# Design review: an antibody Fv against an HTH hxlR-type protein

The target is an HTH hxlR-type domain-containing protein from the Bacteroidota/Chlorobiota group.

Target sequence: MKKKVFIDQKPLHCPSQLRAIHDTMDILSGKWKITIIGCLSFGDKRFMDLMREVKGIGSKMLSKELHELEINGLISRTVQPTKPVTVEYALTAYGKTLRPILWEMADWGQHHRVKVKATFNGEVDNG

Starting Fv, heavy chain (HC) and light chain (LC): VH: QVQLQQSGPRLVRPSQTLSLTCAISGDSSSSSSDYWSWIRQSPSRGLEWLGRTRLRGSGRNYYAVSVKSRITVNPDTSRNQFTLQLNSVTPEDTALYYCARAAIIGGAPIVFDYWGQGTLVTVSS VL: QSALTQPASVSGSPGQSITISCTGTSSDDVSLFIASWYQQHPDKAPKVLLYDNNERPSGVSSRFSGSKSGNTASLTISGLQAEDQADYHCSSVTSNLLHVFGGGTKLTVL

Predicted structure:
């Protein structure tokens, strides 16, 4: 008989919830995907815009990461009728559903950083 | 459908603490991803966001720089409400005070989709 | 003061289109954010018109549209009607996760 773990009024069903978290991390973990999604949260970007904004990424790696995000339905690729032809990348409607998750991660990270500083100084800062 | 009902004194003397309460009712307002804010409005400053809290989960409070030294926003999960305390008020704190939900819609928690009825608070001797 | 700059007032005649701008004071602070727009009639709380720059909540007329270019967001109202006379507020979130509002724009329908 497995023991149930409770979080916030509901029992936690460890095997299914852990698999769901792992599915999310399959998309968000790694060096680049979360940063690419973050950059695209500010608007559509051309390939060279992303090269400039995602510090340290190479063009072959960026192309690979964008392809994987596109396959997962998180971004779209649009050929623009410009001269020369340009390609723009954007979050899809589905990709935009990751923004609340990224927001929660940033919010937690900012408070964690404040907490670490407060613990070093013997204070708690929630500001 | 969410409803926000405000209560609290409408007259506060200078140097005292302004205290307001916002009670939340309606359908599921218990989402842990929602943020609950206080916003005020005056003719000279327009709408001014003051701070936010989460009703559920650990203390993730943010405050506007202009009031950070004087403000506290507290959740009360058991009563499904949250409060504003603004210390050491001056006549410049006279304003129409609103509570609002900052829901995550379209990927960003910057949408204030439900607002309280407003409370005009006058700070004078 | 306000991190988002709006014109104090705009006016138009019924049937015309008008545009209200909202410009950040620092490109880095505002470039992180998605603009939202609120309509406020006298003695009433603000009501969301647009979020995510150009998304309309259910029940908001397609006459309201939004765009963003660089550090400036725009609200366009086409087919102006008398009931559009109100105050209009833009909002966003700073890089420090703080909410900000523009100074507001009073729209007069002539």
């Amino acid at each position: 008989m497995k023991k149930k773990v409770f979080i916030d009024q509901k029992p936690l069903h460890c095997p299914s919830q852990l698999r769901a978290i792992h599915d999310t991390m399959d998309i968000l973990s790694g060096k680049w995907k979360i940063t690419i999604i973050g950059c695209l949260s500010f608007g559509d970007k051309r390939f060279m815009d992303l090269m400039r904004e995602v510090k340290g990424i190479g063009s072959k790696m960026l192309s690979k990461e964008l392809h994987e995000l596109e396959i997962n339905g998180l971004i779209s690729r649009t050929v623009q009728p410009t001269k020369p032809v340009t390609v723009e990348y954007a979050l899809t409607a589905y990709g935009k559903t990751l923004r609340p998750i990224l927001w929660e991660m940033a919010d937690w990270g900012q408070h964690h950083r404040v907490k670490v500083k407060a613990t070093f100084n013997g204070e708690v800062d929630n500001g | 459908q969410v409803q926000l009902q405000q209560s609290g004194p409408r007259l506060v003397r200078p140097s005292q603490t302004l205290s307001l309460t916002c009670a939340i009712s309606g359908d599921s307002s218990s989402s842990s991803s929602d943020y609950w804010s206080w916003i005020r409005q005056s003719p000279s400053r327009g709408l001014e966001w003051l701070g936010r809290t989460r009703l559920r989960g650990s203390g993730r409070n943010y405050y506007a720089v202009s009031v950070k030294s004087r403000i506290t926003v507290n959740p009360d999960t058991s009563r499904n409400q949250f409060t504003l305390q603004l210390n050491s008020v001056t006549p410049e704190d006279t304003a129409l005070y609103y509570c609002a939900r900052a829901a995550i819609i379209g990927g960003a928690p910057i949408v204030f989709d439900y607002w309280g009825q407003g409370t005009l608070v006058t700070v004078s001797s | 003061q306000s991190a988002l700059t709006q014109p104090a007032s705009v006016s138009g005649s019924p049937g015309q289109s008008i545009t209200i701008s909202c410009t950040g004071t620092s490109s880095d602070d505002v470039s992180l954010f998605i603009a939202s727009w609120y309509q406020q009639h006298p003695d009433k709380a603000p009501k969301v018109l647009l979020y995510d720059n150009n998304e309309r909540p259910s029940g908001v007329s397609s006459r309201f549209s939004g765009s963003k270019s660089g550090n400036t967001a725009s609200l366009t109202i086409s087919g102006l009607q008398a009931e559009d006379q109100a105050d209009y507020h833009c909002s966003s979130v700073t890089s420090n996760l703080l909410h900000v509002f523009g100074g507001g724009t009073k729209l007069t329908v002539l």

All structures and effects on binding described here are computed predictions, not measurements.

## HC CDR2 and the CDR3 loops

Round 1 makes the CDR2 replacement HC G59I (numbering is sequential along each chain), which is predicted to stabilize the complex. The starting Fv cannot be placed reliably on the target, whereas this variant can. HC I59 makes no lasting contact, however, so direct interactions do not explain the gain. The variant becomes the current lead.

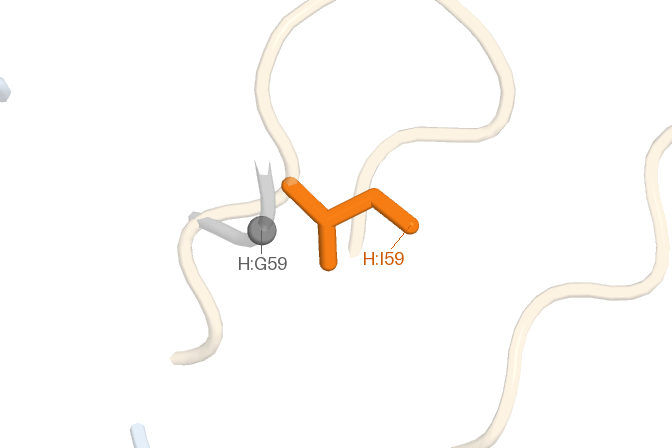
HC G59I, with the old side chain gray and the new one orange; target residues, blue in close-ups, are too distant to be drawn here. Only one of the repeated predictions is pictured each time, with dashes for its possible hydrogen bonds; the text counts only contacts that most of the models share.

Round 2 combines HC G107F with LC S95P and L97R, all in the CDR3 loops, and is predicted to destabilize the complex severely. In the current lead, LC L97 rests against target W103, A106, D107 and Q110, HC G107 grazes target R99 and P100, and LC S95 has no regular partner. The variant has no reliable binding position, so the damage cannot be traced to any one replacement. The set is dropped.

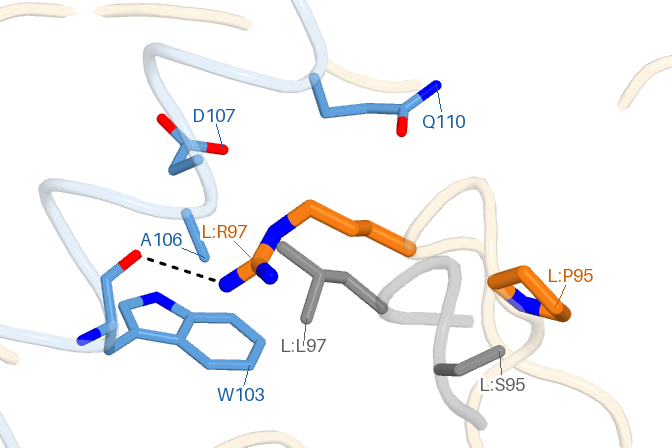
LC L97R and S95P, with target W103, A106, D107 and Q110.

In round 3, HC S58F, I104F and I110P together are predicted to stabilize the complex. In CDR3, HC F104 keeps the isoleucine's contact with target W103 and extends to target P100, while HC P110 retains the packing on W103. HC position 58 makes no persistent contact before or after. An aromatic ring suits a surface of proline and tryptophan, making HC F104 a plausible contributor, although its effect is not isolated. All three replacements are carried forward.

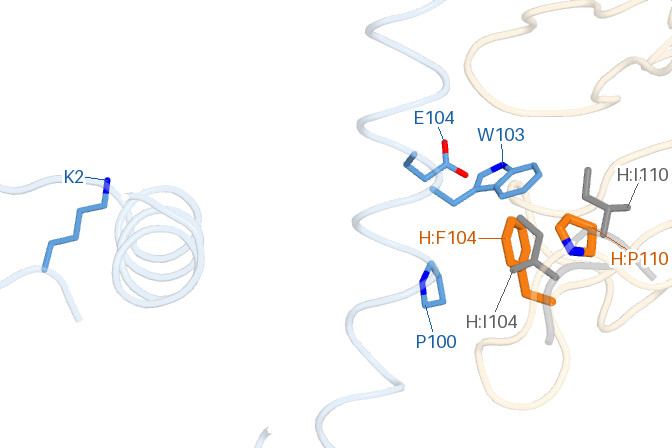
HC I104F and I110P, with target K2, P100, W103 and E104.

Round 4 tries LC S95P alone, and the predicted stability of the complex is essentially unchanged. In the current lead, the backbone of LC S95 hydrogen-bonds to target Q110, while the proline has no consistent contact. That bond appears dispensable, and proline seems tolerated in this setting. LC S95 stays.

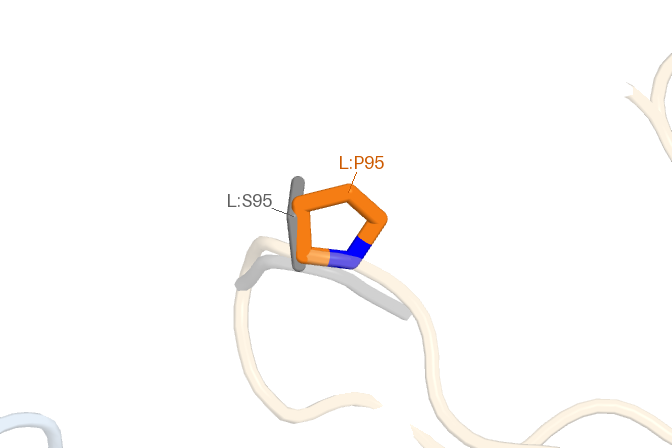
LC S95P, with no target residue near enough to be drawn.

## HC CDR2 opposite target D107 and H111

Round 5, the reversion HC I59G, is predicted neither to stabilize nor to destabilize the complex appreciably. The isoleucine has no lasting partner, and the glycine only brushes target D107 and H111. Whatever isoleucine supplies in round 1 seems unnecessary in this background, but the current lead keeps it.

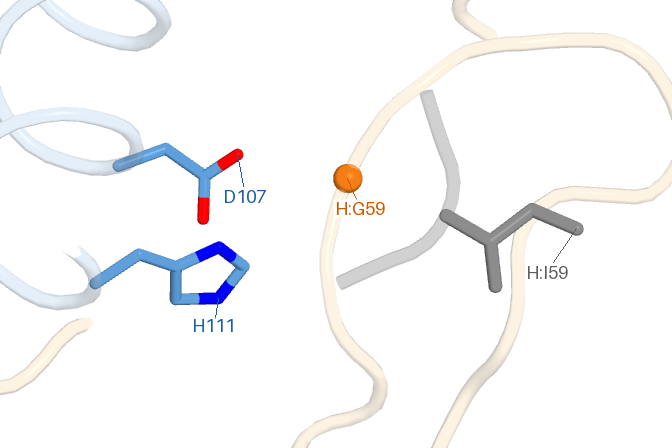
HC I59G, with target D107 and H111.

Round 6 introduces HC R60Y, HC P110W and LC S31G, a set predicted to destabilize the complex. HC Y60 still lies against target D107 and H111, but a neutral ring cannot reproduce the arginine's salt bridge to D107. HC W110 contacts target W103 as the proline does, and LC G31 gives up faint contacts with target F42, K45 and E53. Meanwhile, the hydrogen bond from HC Y35 moves from target W103 to D107. Lost charge, added bulk or a looser LC CDR1 could each be responsible, and none of the replacements is kept.

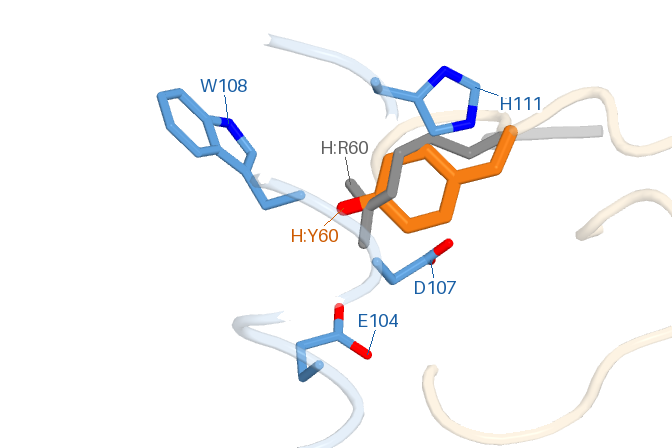
HC R60Y, with target E104, D107, W108 and H111.

With HC R60H alone in round 7, the complex is predicted to be about as stable as before. Histidine keeps the contact with target H111 but loses both the packing and the salt bridge at target D107. Elsewhere, HC Y35 gains a hydrogen bond to that aspartate and HC P109 settles against target W103. The salt bridge thus seems replaceable, and its loss alone is an unlikely explanation for round 6. The current lead retains HC R60.

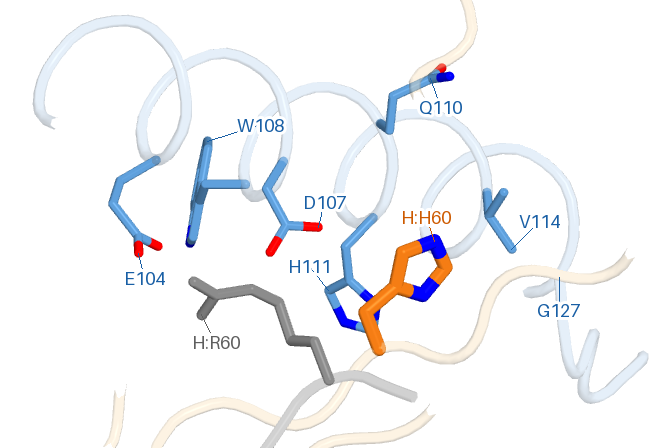
HC R60H, with nearby target residues including D107, W108, Q110 and H111.

## The loops around target W103 and D107

Round 8 brings together HC G107F, HC P109L and LC L97R, and the combination is predicted to stabilize the complex. Where glycine only skims the surface, HC F107 packs against target K96, T97 and P100 and makes a backbone hydrogen bond to target R99. HC L109 trades the proline's glancing contacts with target R99 and W103 for packing on target F42 and R99. LC R97 preserves the leucine's contacts with target W103 and A106, reaches F42, and forms a salt bridge with D107 and a hydrogen bond to Q110. Arginine plausibly suits this spot because its hydrocarbon stem can cover nonpolar residues while its charged tip meets polar ones.

The Fv also shifts on the target. Target D107 gains a hydrogen bond from HC Y35, a salt bridge from HC R54 and packing from HC F58. Lost are the hydrogen bonds from HC Y35 to target W103 and from HC Y62 to the target D107 backbone, along with LC L32 packing on target F42. The credit belongs to the whole set, which enters the current lead. Two of its members also appear in round 2, so their value seems to depend on the surrounding sequence.

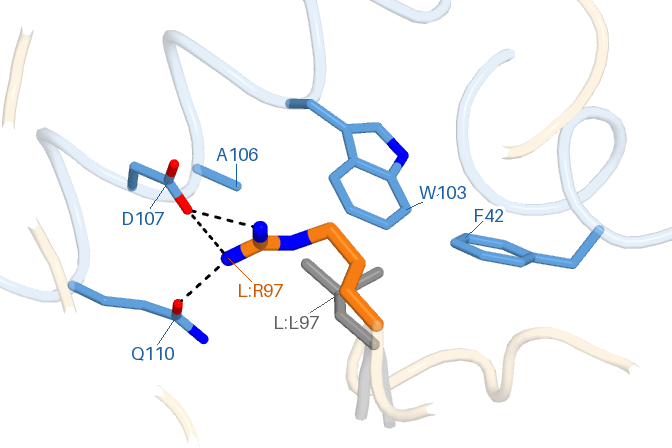
LC L97R, with the old binder laid onto the new pose beside target F42, W103, A106, D107 and Q110.

For HC Y35S and P110E in round 9, the prediction is a strongly destabilized complex. Both original residues lie against target W103, and HC Y35, in CDR1, also hydrogen-bonds to target D107. No dependable arrangement emerges for the variant. Serine is probably too short to stand in for tyrosine, and glutamate would bring a negative charge to a tryptophan with acidic neighbours. Both are discarded.

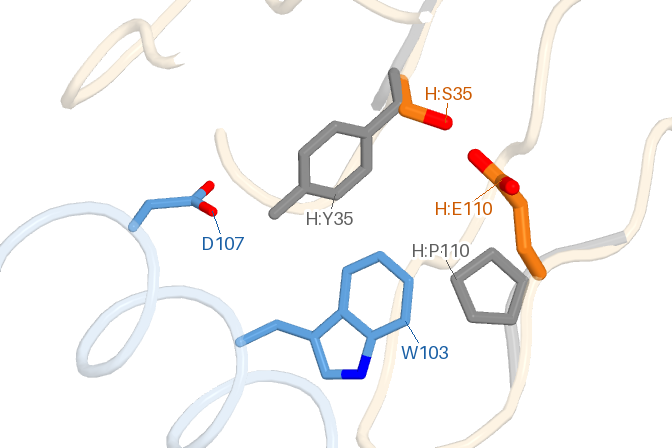
HC Y35S and P110E, laid onto the earlier design's pose beside target W103 and D107.

Round 10 makes HC F58I, HC F104L and LC D28K, which are predicted to destabilize the complex sharply. In the current lead, HC F58 covers target D107, W108 and H111, HC F104 covers target R99, P100 and W103, and LC D28 lightly touches target R46 and R52. The variant's placement is too uncertain to show new contacts. Smaller aliphatic side chains may fail to replace the flat rings, and lysine may be repelled by the arginines. The current lead stands.

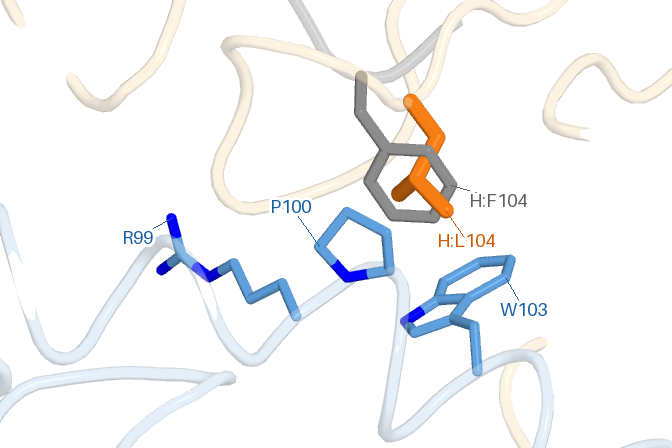
HC F104L, laid onto the earlier design's pose beside target R99, P100 and W103.

Round 11 pairs HC F58M with LC T94Y, and a large destabilization is predicted. The pair removes the ring lying on target D107, W108 and H111 and adds a bulky one where LC T94 just reaches target F42. Again the Fv cannot be positioned with confidence, and neither replacement is kept. Together with round 10, this suggests that HC F58 matters, though neither round changes it alone.

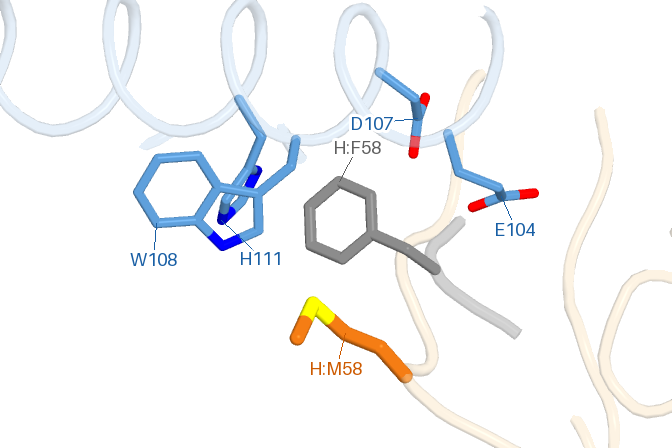
HC F58M, with target E104, D107, W108 and H111.

## The surface around target F42 and K96

In round 12, LC L32S and S95P are predicted to stabilize the complex. LC L32 has only marginal contact with target F42 and K45, whereas serine sits against target G43 and hydrogen-bonds to the backbone of D44. A small polar side chain seems well matched to this target loop. LC P95 turns a light touch on target F42 into packing, while HC Y62 loses its packing on target D107. The proline is neutral in round 4, but that precedes the shift of the Fv, so either replacement may contribute here. Both join the current lead.

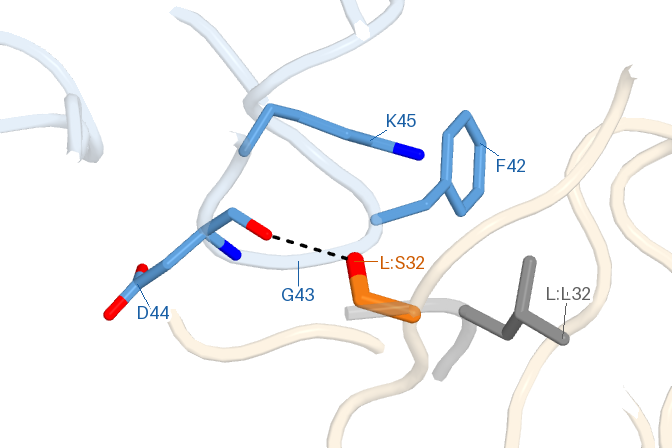
LC L32S, with target F42, G43, D44 and K45.

Round 13 tests HC F58P, HC F107D and LC S31G, giving a complex predicted to be less stable. HC P58 loses the ring's contacts with target D107, W108 and H111. The aspartate at HC position 107 still meets target K96 and T97 and keeps the backbone bond to R99, but no longer covers P100. LC G31 loses slight contacts with target D49, R52 and E53. Packing of HC F104 on target R99 and of LC R97 on target F42 also disappears. New interactions, including a salt bridge from HC R60 to target D107, apparently fail to offset the lost packing, and the set is rejected.

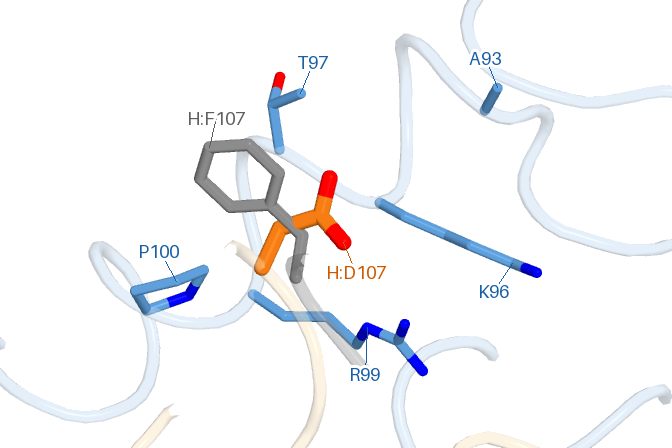
HC F107D, with target A93, K96, T97, R99 and P100.

Round 14 combines HC F107V, HC L109N and LC P95M, and is predicted to destabilize the complex greatly. HC V107 reaches only target K96, giving up T97, P100 and the backbone bond to R99. HC N109 exchanges packing on target F42 and R99 for a hydrogen bond to R99, while LC M95 still touches F42. Despite some new HC contacts elsewhere, LC S32 loses its bond to target D44, LC D52 its salt bridge to target R99, and LC V93 its packing on target F42. Reduced nonpolar coverage by HC CDR3 is a plausible cause, though the LC replacement may share the blame. The current lead is unchanged.

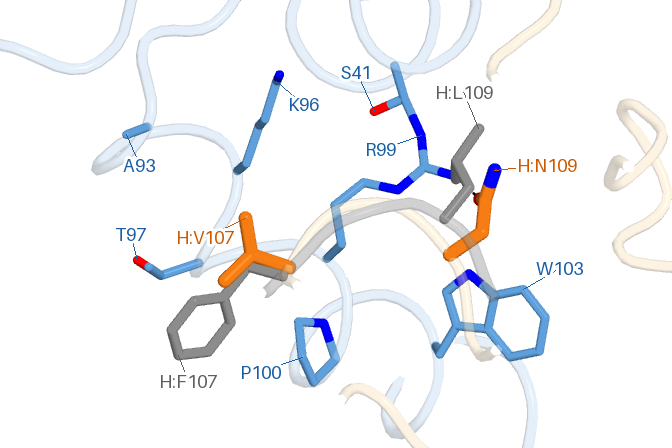
HC F107V and L109N, with target residues including K96, T97, R99, P100 and W103.

## The interface as a whole

The best design comes from round 12 and is predicted to form a far more stable complex than the starting Fv. It carries HC S58F, G59I, I104F, G107F, P109L and I110P, with LC L32S, S95P and L97R.

Final sequence: VH: QVQLQQSGPRLVRPSQTLSLTCAISGDSSSSSSDYWSWIRQSPSRGLEWLGRTRLRGFIRNYYAVSVKSRITVNPDTSRNQFTLQLNSVTPEDTALYYCARAAFIGFALPVFDYWGQGTLVTVSS VL: QSALTQPASVSGSPGQSITISCTGTSSDDVSSFIASWYQQHPDKAPKVLLYDNNERPSGVSSRFSGSKSGNTASLTISGLQAEDQADYHCSSVTPNRLHVFGGGTKLTVL

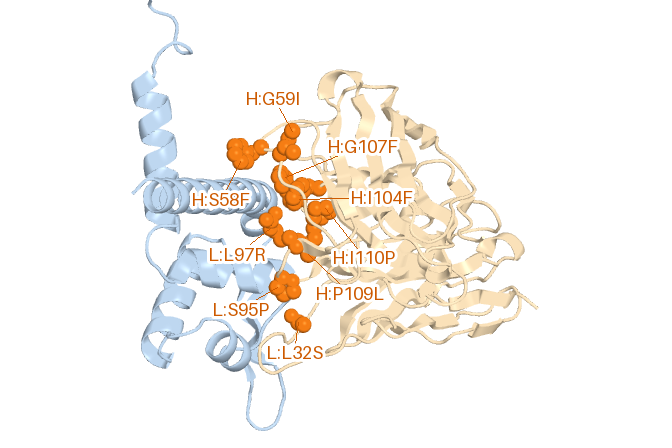
The final complex, with the target pale blue, the binder pale orange and side chains that differ from the start as orange spheres.

The predictions favor broad nonpolar coverage of the helical target surface from K96 to H111. That means aromatic rings at HC 58, 104 and 107, leucine at HC 109, and HC Y35 and P110 against target W103. Polar partners complete this surface: HC Y35, R54 and Y62 and LC R97 engage target D107, while LC D52 pairs with target K96 and R99. Along target F42 to D44, the favored arrangement is nonpolar packing from LC I34, V93 and P95, with a small hydrogen-bonding residue at LC 32. HC 59 and 60 appear more tolerant, at least before the Fv shifts.

The predictions disfavor sets that shrink the aromatic residues, put polar or acidic side chains at HC 107, 109 or 110, or include LC D28K, S31G or T94Y. Most of this evidence comes from grouped replacements, so these preferences apply most safely in combination.